Student: The target is a metal-sulfur cluster assembly factor from Bacteroidota.

Target sequence: METKAPDTLERVLETLKYIIDPEIGINIVDLGLVYKVTAEEERIYIELTLTTKGCPMSGTITTATQQILKRMFPTHGIEVELVWWPMWSPELITDEGRRQLDKM

Starting nanobody, numbered sequentially: QVQLVESGGGLVQAGGSLRLSCAASGFTVSNYNMYWYRQAPGKEREWVAAINGRSDITEYADSVKGRFTISRDNAKNTVYLQMNSLKPEDTAVYYCYVFIGGDYWGQGTQVTVSA

Predicted complex (target, then binder):
Amino acid sequence: METKAPDTLERVLETLKYIIDPEIGINIVDLGLVYKVTAEEERIYIELTLTTKGCPMSGTITTATQQILKRMFPTHGIEVELVWWPMWSPELITDEGRRQLDKM
Amino acid sequence: QVQLVESGGGLVQAGGSLRLSCAASGFTVSNYNMYWYRQAPGKEREWVAAINGRSDITEYADSVKGRFTISRDNAKNTVYLQMNSLKPEDTAVYYCYVFIGGDYWGQGTQVTVSA
Repeated sequence: METKAPDTLERVLETLKYIIDPEIGINIVDLGLVYKVTAEEERIYIELTLTTKGCPMSGTITTATQQILKRMFPTHGIEVELVWWPMWSPELITDEGRRQLDKM
Repeated sequence: QVQLVESGGGLVQAGGSLRLSCAASGFTVSNYNMYWYRQAPGKEREWVAAINGRSDITEYADSVKGRFTISRDNAKNTVYLQMNSLKPEDTAVYYCYVFIGGDYWGQGTQVTVSA
């Protein structure tokens, strides 16, 4: 029985876990900041949000996300967009993100 | 030290109005999203409304949209919830909330809407 290689979507989601919100110290996936991931044959499109609009780190997180995805997926066009709707809320934090917050 | 203190709850007849206040200290309300939650007896706490820091963009749960208005007075470091056309199902303890690298809740204020 052949084991299927992780598809592009799974690889993108794992890659995004390397991006840490520098104010909170938890990755953007486990903070619930990744609203949309579209993985197509030659295109990856990401919608991100932040815990509060106007955060000074918004450019840093967006740039880091684009840079790591370009490095890991060199044959794809990478688009990363900041979005503000729906507004981020703490219910979006994953169980793993909550466990990390509890240890802090 | 971050603190949130709610006030303005009470007993009101269906169709009536109340305005809740959340006085914040230890941080500037305009820098963070501020939220109202509520918890009815025997139910899980549920989100009601939010106001975005800096942009004043607001969002509401479907059950209160068109009846409730969240607002902020930066000079008083205070967030409000104007509740109009109140229904018995709005009866709950209302909590103010902010996330600043962790969860901060107020003590809650009771709202009771009689039929």

Tutor: None of these binders has been made or tested, so all structures and binding effects are predictions.

Student: Is binding gained or reduced with Asn52Met, Ile57Tyr and Glu59Trp in the binder?

Tutor: Greatly reduced, the prediction says. In the parent sequence, these CDR2 residues lie against the target's Trp85 to Met87 loop, with Glu59 hydrogen-bonding to the Met87 backbone. Larger side chains may crowd that loop, but the variant has no reliable pose to show it.

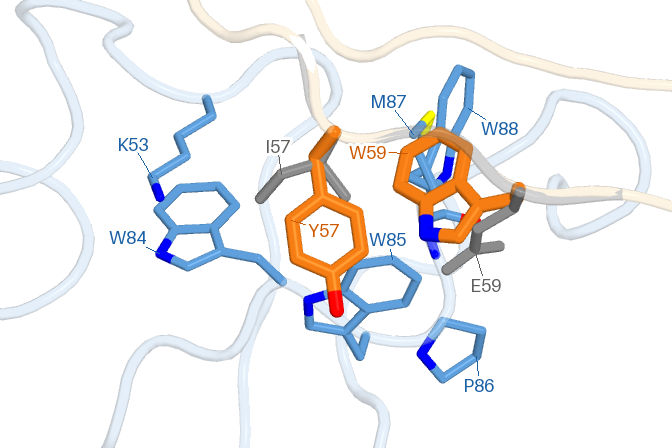
Glu59Trp and Ile57Tyr overlaid on the parent pose near target Trp85 and Met87, with old side chains gray, new ones orange and target residues blue. These views use one predicted model apiece and draw its polar contacts as dashes; the text follows the consensus of the predictions, so the two can differ.

Student: What do Phe99Tyr and Asp103Ala do?

Tutor: Decline, predicted to be steep. In CDR3, Phe99 sits among the target's Ile24, Trp88, Ile93 and Leu101, while Asp103 forms a salt bridge with target Arg98. Tyrosine brings a hydroxyl to a greasy patch and alanine cannot make the bridge; either could be responsible.

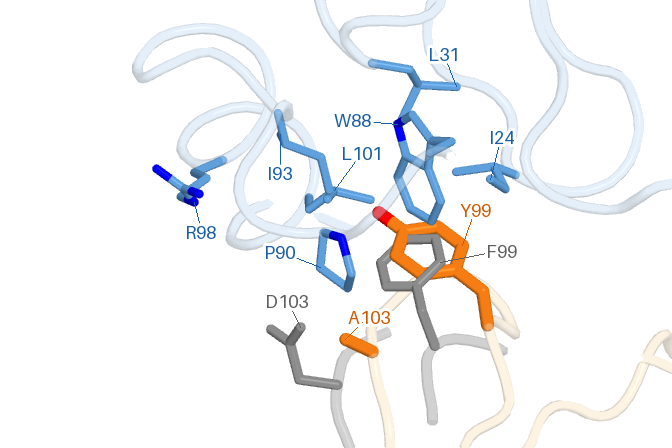
Phe99Tyr and Asp103Ala with target Ile24, Trp88, Ile93, Arg98 and Leu101.

Student: Is a variant with Tyr32Val, Tyr35Asn and Arg54Gly stronger or weaker than the parent sequence?

Tutor: Much weaker, as modelled. Tyr32 only grazes target Thr52, and Arg54 rests on the target's Gly54. Tyr35, in CDR1, hydrogen-bonds to the backbone of target Trp88 and covers Ser89 and Pro90. Asparagine probably cannot reach as far, though the other changes may contribute.

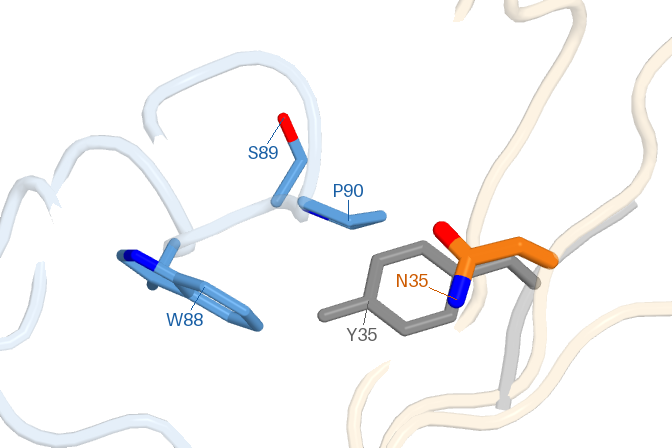
Tyr35Asn with target Trp88, Ser89 and Pro90.

Student: True or false: Glu59Asp with Phe99Ile strengthens binding.

Tutor: False; predicted binding gets far weaker. The shorter aspartate may fall short of the target's Met87 backbone, and isoleucine lacks the broad ring that meets the hydrophobic patch. Their effects cannot be separated here.

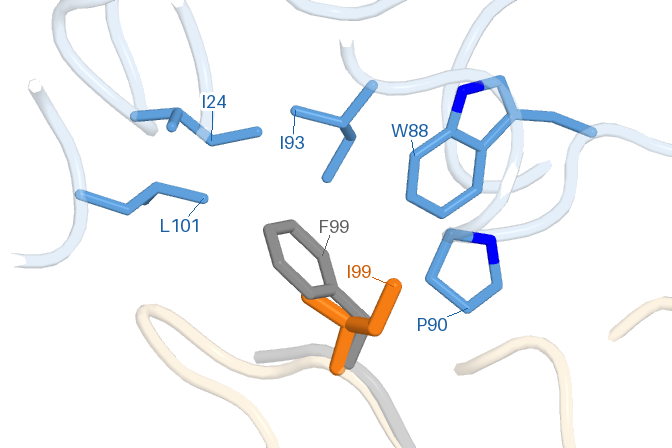
Phe99Ile overlaid on the parent pose near target Ile24, Trp88, Ile93 and Leu101.

Student: Does Phe99Val alone make a better binder?

Tutor: No, a far worse one in the prediction, with no dependable placement on the target. Valine is hydrophobic but small, so spanning the target's Ile24, Trp88, Ile93 and Leu101 seems to require the right size and shape too.

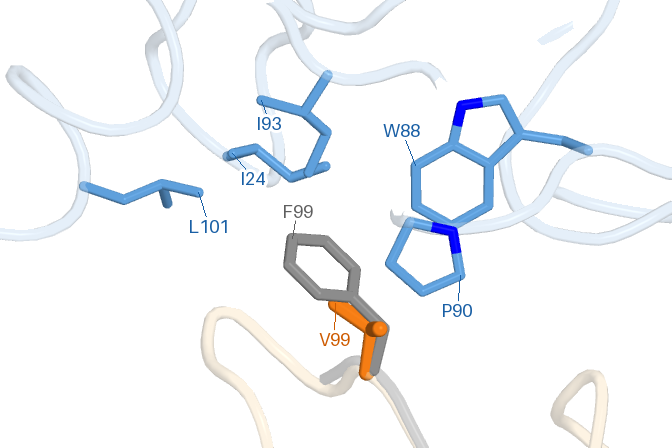
Phe99Val overlaid on the parent pose near target Ile24, Trp88, Ile93 and Leu101.

Student: Do Asn31Gly, Asn33Pro and Phe99Lys gain or reduce binding?

Tutor: They sharply reduce predicted binding. In CDR1, Asn31 just brushes target Thr52, but Asn33 hydrogen-bonds to the target's Thr51 backbone and touches Met87. Proline cannot donate that bond, and lysine brings a charge to the hydrophobic patch. Both are plausible costs.

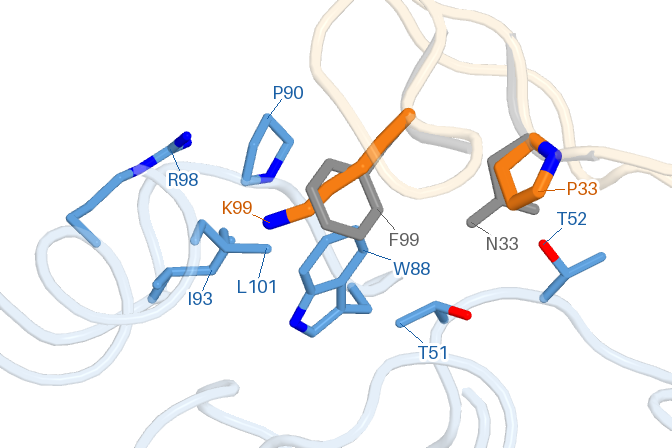
Phe99Lys and Asn33Pro overlaid on the parent pose near target Thr51, Trp88 and Ile93.

Student: Give me a verdict on Gly53Trp.

Tutor: Decline, and the computed drop is large. This CDR2 glycine lies just beside the target's Thr52 and Lys53. There is probably no room for an indole ring, or the loop cannot keep its shape with one.

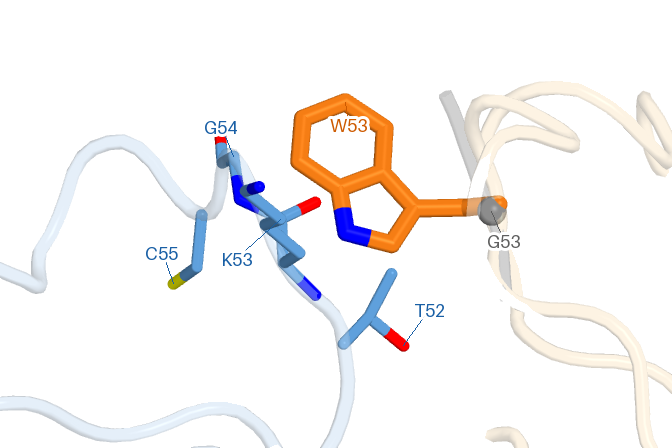
Gly53Trp overlaid on the parent pose near target Thr52, Lys53 and Gly54.

Student: Stronger or weaker with Tyr97Arg and Gly101Ile?

Tutor: Weaker, by prediction. Tyr97 in CDR3 lies against target Pro90, and Gly101 skims the target's Ile24 and Leu101. Arginine gives up a favorable ring-on-proline contact, while isoleucine may be too bulky, but no trustworthy pose settles it.

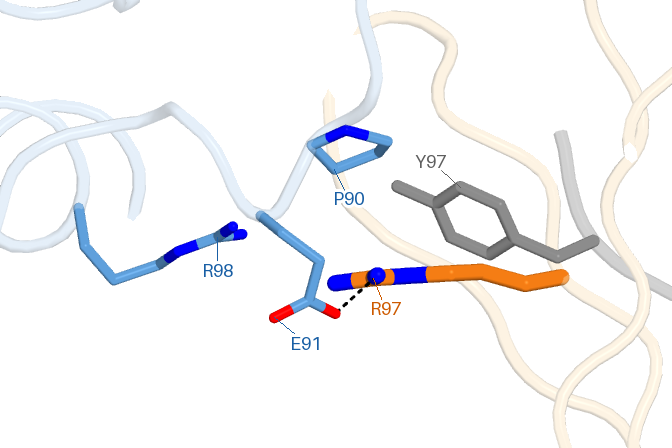
Tyr97Arg with target Pro90, Glu91 and Arg98.

Student: True or false: Asn52Glu, Gly53Ala and Glu59Met strengthen binding.

Tutor: True, predicted binding improves. Glu52 keeps asparagine's contact with target Met87 and adds a salt bridge to target Lys53. Met59 loses the backbone hydrogen bond and the Pro86 contact but still packs against the target's Trp85 and Met87, suitably nonpolar partners. Ala53, like glycine, hardly touches the target, and the binder's Arg54 gains a hydrogen bond to the Lys53 backbone. The charge pair is a likely contributor, though the changes share the credit. All three enter the parent sequence.

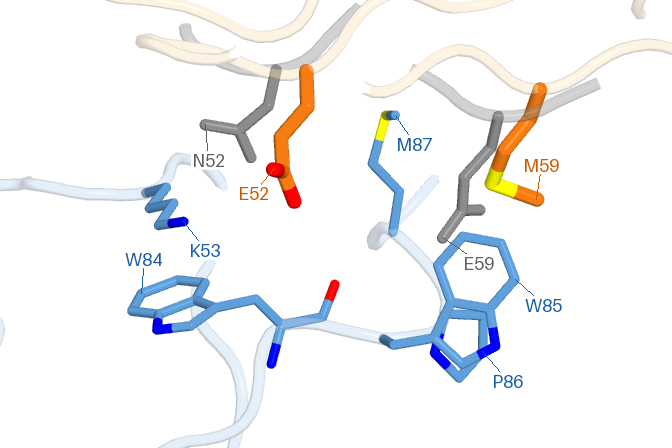
Glu59Met and Asn52Glu with target Lys53, Trp85 and Met87.

Student: Do Tyr35Leu and Phe99Lys make it a better binder?

Tutor: No, it is expected to be much worse. Leucine has no hydroxyl for the target's Trp88 backbone, and lysine seems ill suited to replace Phe99, which now also touches target Thr51.

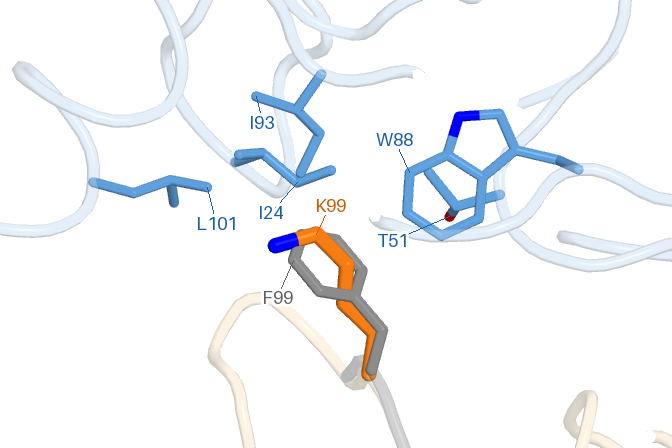
Phe99Lys overlaid on the parent pose near target Ile24, Thr51, Trp88 and Leu101.

Student: Is binding gained or reduced with Ile57Glu and Gly101Ala?

Tutor: Gained, in the model, and both are carried forward. Glu57 gives up isoleucine's packing against target Trp85 and merely brushes Met87. Ala101 keeps glycine's light touch on the target's Ile24 and Leu101 and now grazes Glu23. Such faint contacts don't explain the gain.

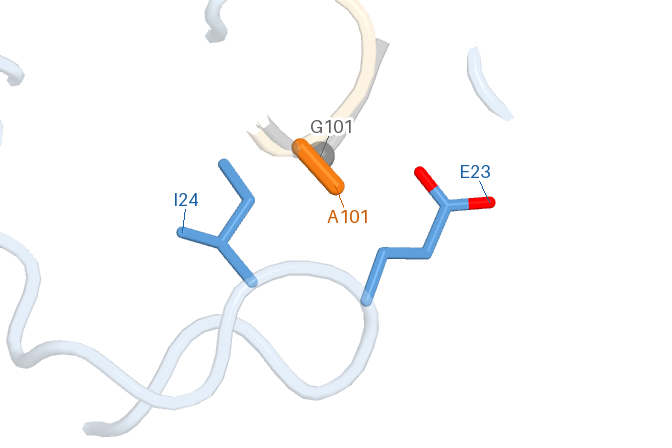
Gly101Ala with target Glu23 and Ile24.

Student: How would you sum up Arg54Met?

Tutor: Improvement, as computed, so it joins the parent sequence. Arginine hydrogen-bonded to the target's Lys53 backbone and touched Gly54. Methionine instead packs against Lys53, and the binder's Asn31 backbone gains a hydrogen bond to target Thr52. Removing a positive charge beside a lysine, while offering a nonpolar surface to its carbon chain, may be what helps.

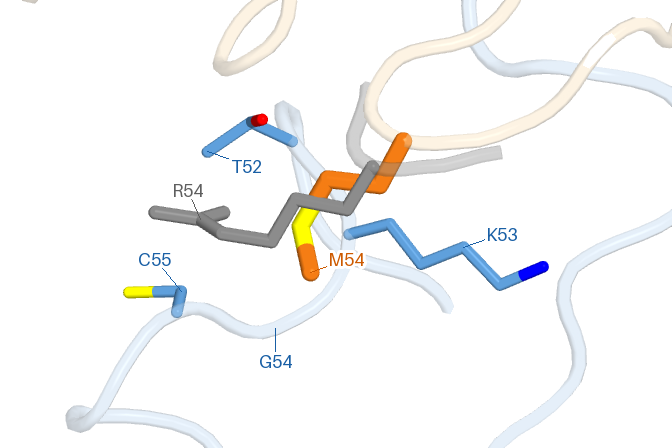
Arg54Met with target Thr52, Lys53 and Gly54.

Student: Is the variant with Tyr35Leu and Phe99Met stronger or weaker?

Tutor: Far weaker, the model predicts. Leucine again cannot hydrogen-bond to the target's Trp88 backbone. Methionine is greasy enough for the patch around Phe99, but flexible rather than flat. Losing either ring might account for the result.

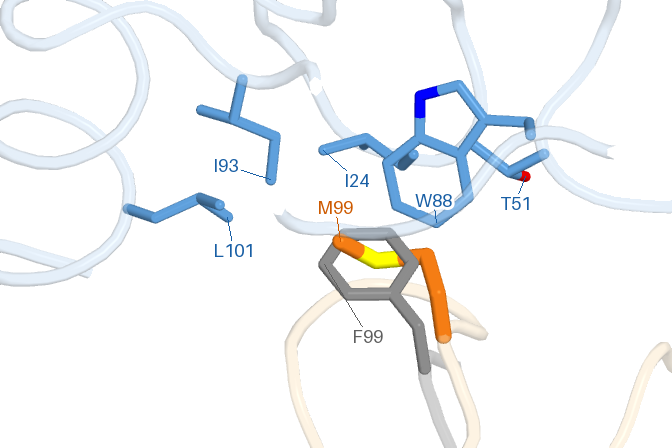
Phe99Met with target Ile24, Thr51, Trp88, Ile93 and Leu101.

Student: True or false: Glu52Met strengthens binding.

Tutor: False; modelled binding gets much weaker. Methionine might still touch target Met87, but it cannot form the salt bridge with target Lys53. Since this change stands alone, it supports the idea that the charge matters here.

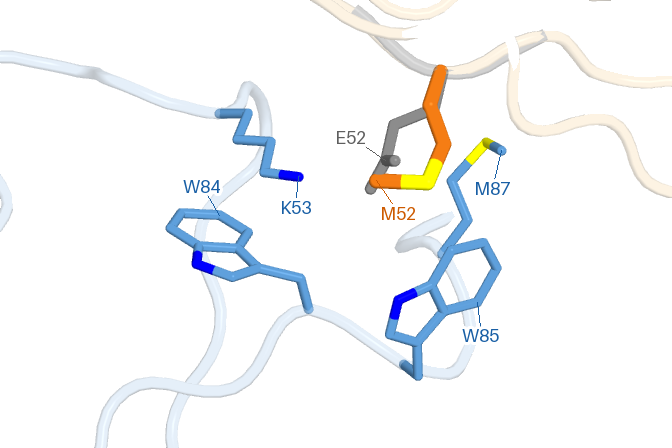
Glu52Met overlaid on the parent pose near target Lys53 and Met87.

Student: Do Asn33Arg, Met59Phe and Tyr97Glu make a better binder?

Tutor: No, a much poorer one by prediction. Asn33 now simply rests against target Met87, Met59 against Trp85 and Met87, and Tyr97 against Pro90. The variant puts charges on largely nonpolar surfaces and a rigid ring in place of a flexible chain, and any of these could hurt.

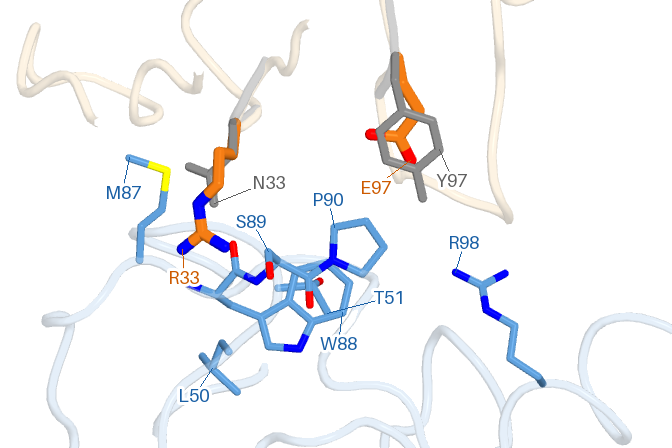
Asn33Arg and Tyr97Glu overlaid on the parent pose near target Met87, Trp88 and Pro90.

Student: Is binding gained or reduced with Asn31Leu and Asn33Lys?

Tutor: Heavily reduced, according to the prediction. Asn31 bonds to target Thr52 through its backbone, which leucine could in principle do too. That makes the long, charged lysine beside target Met87 the likelier problem, though no reliable pose confirms it.

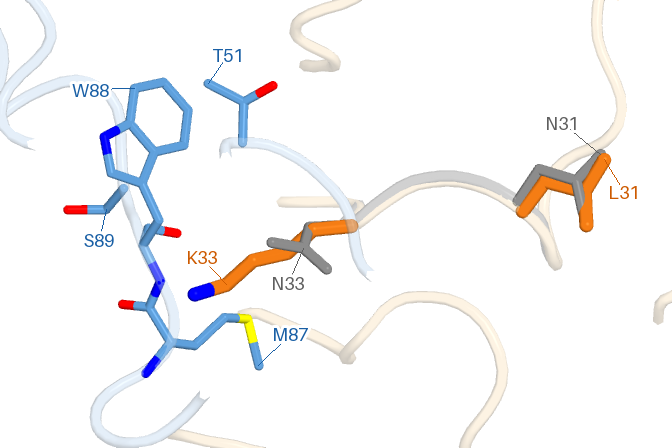
Asn33Lys and Asn31Leu overlaid on the parent pose near target Thr51, Met87 and Trp88.

Student: Which design comes out best overall?

Tutor: The one carrying Asn52Glu, Gly53Ala, Arg54Met, Ile57Glu, Glu59Met and Gly101Ala. It is predicted to bind far better than the start, although its modelled interface is only moderately confident.

Final sequence: QVQLVESGGGLVQAGGSLRLSCAASGFTVSNYNMYWYRQAPGKEREWVAAIEAMSDETMYADSVKGRFTISRDNAKNTVYLQMNSLKPEDTAVYYCYVFIAGDYWGQGTQVTVSA

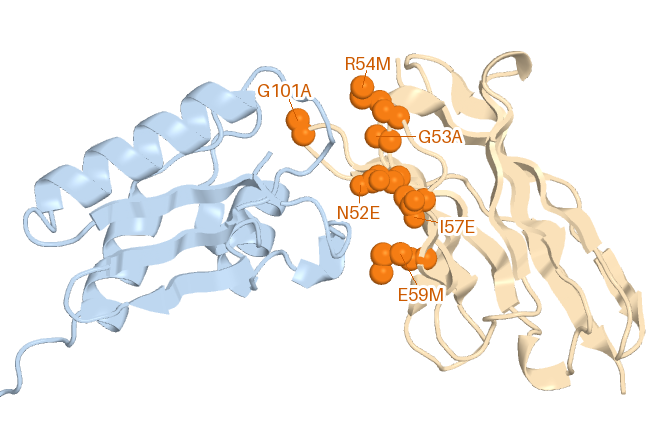
The final complex, with the target pale blue, the binder pale orange and the changed side chains as orange spheres.

Student: So what does this target want from a binder?

Tutor: The predictions favor aromatic anchors: Phe99 against the target's Ile24, Trp88, Ile93 and Leu101, Tyr35 along its Trp88 to Pro90 stretch, and Tyr97 on Pro90. Only Phe99 is changed in isolation, so the case for the tyrosines is less direct. Around them, framework Tyr37 hydrogen-bonds to target Glu91 and Asp103 pairs with target Arg98.

Beside the target's Lys53, they favor an acid at binder position 52 and methionine over arginine at 54. Methionine at 59 suits the target's Trp85 and Met87, with a compact asparagine at 33 also touching Met87. Small residues at binder positions 53 and 101 are accommodated.

They argue against shrinking Phe99, putting a large ring at 53 or removing the charge at 52. More tentatively, they disfavor charges at 33, 97 and 99, and aromatic bulk at 59.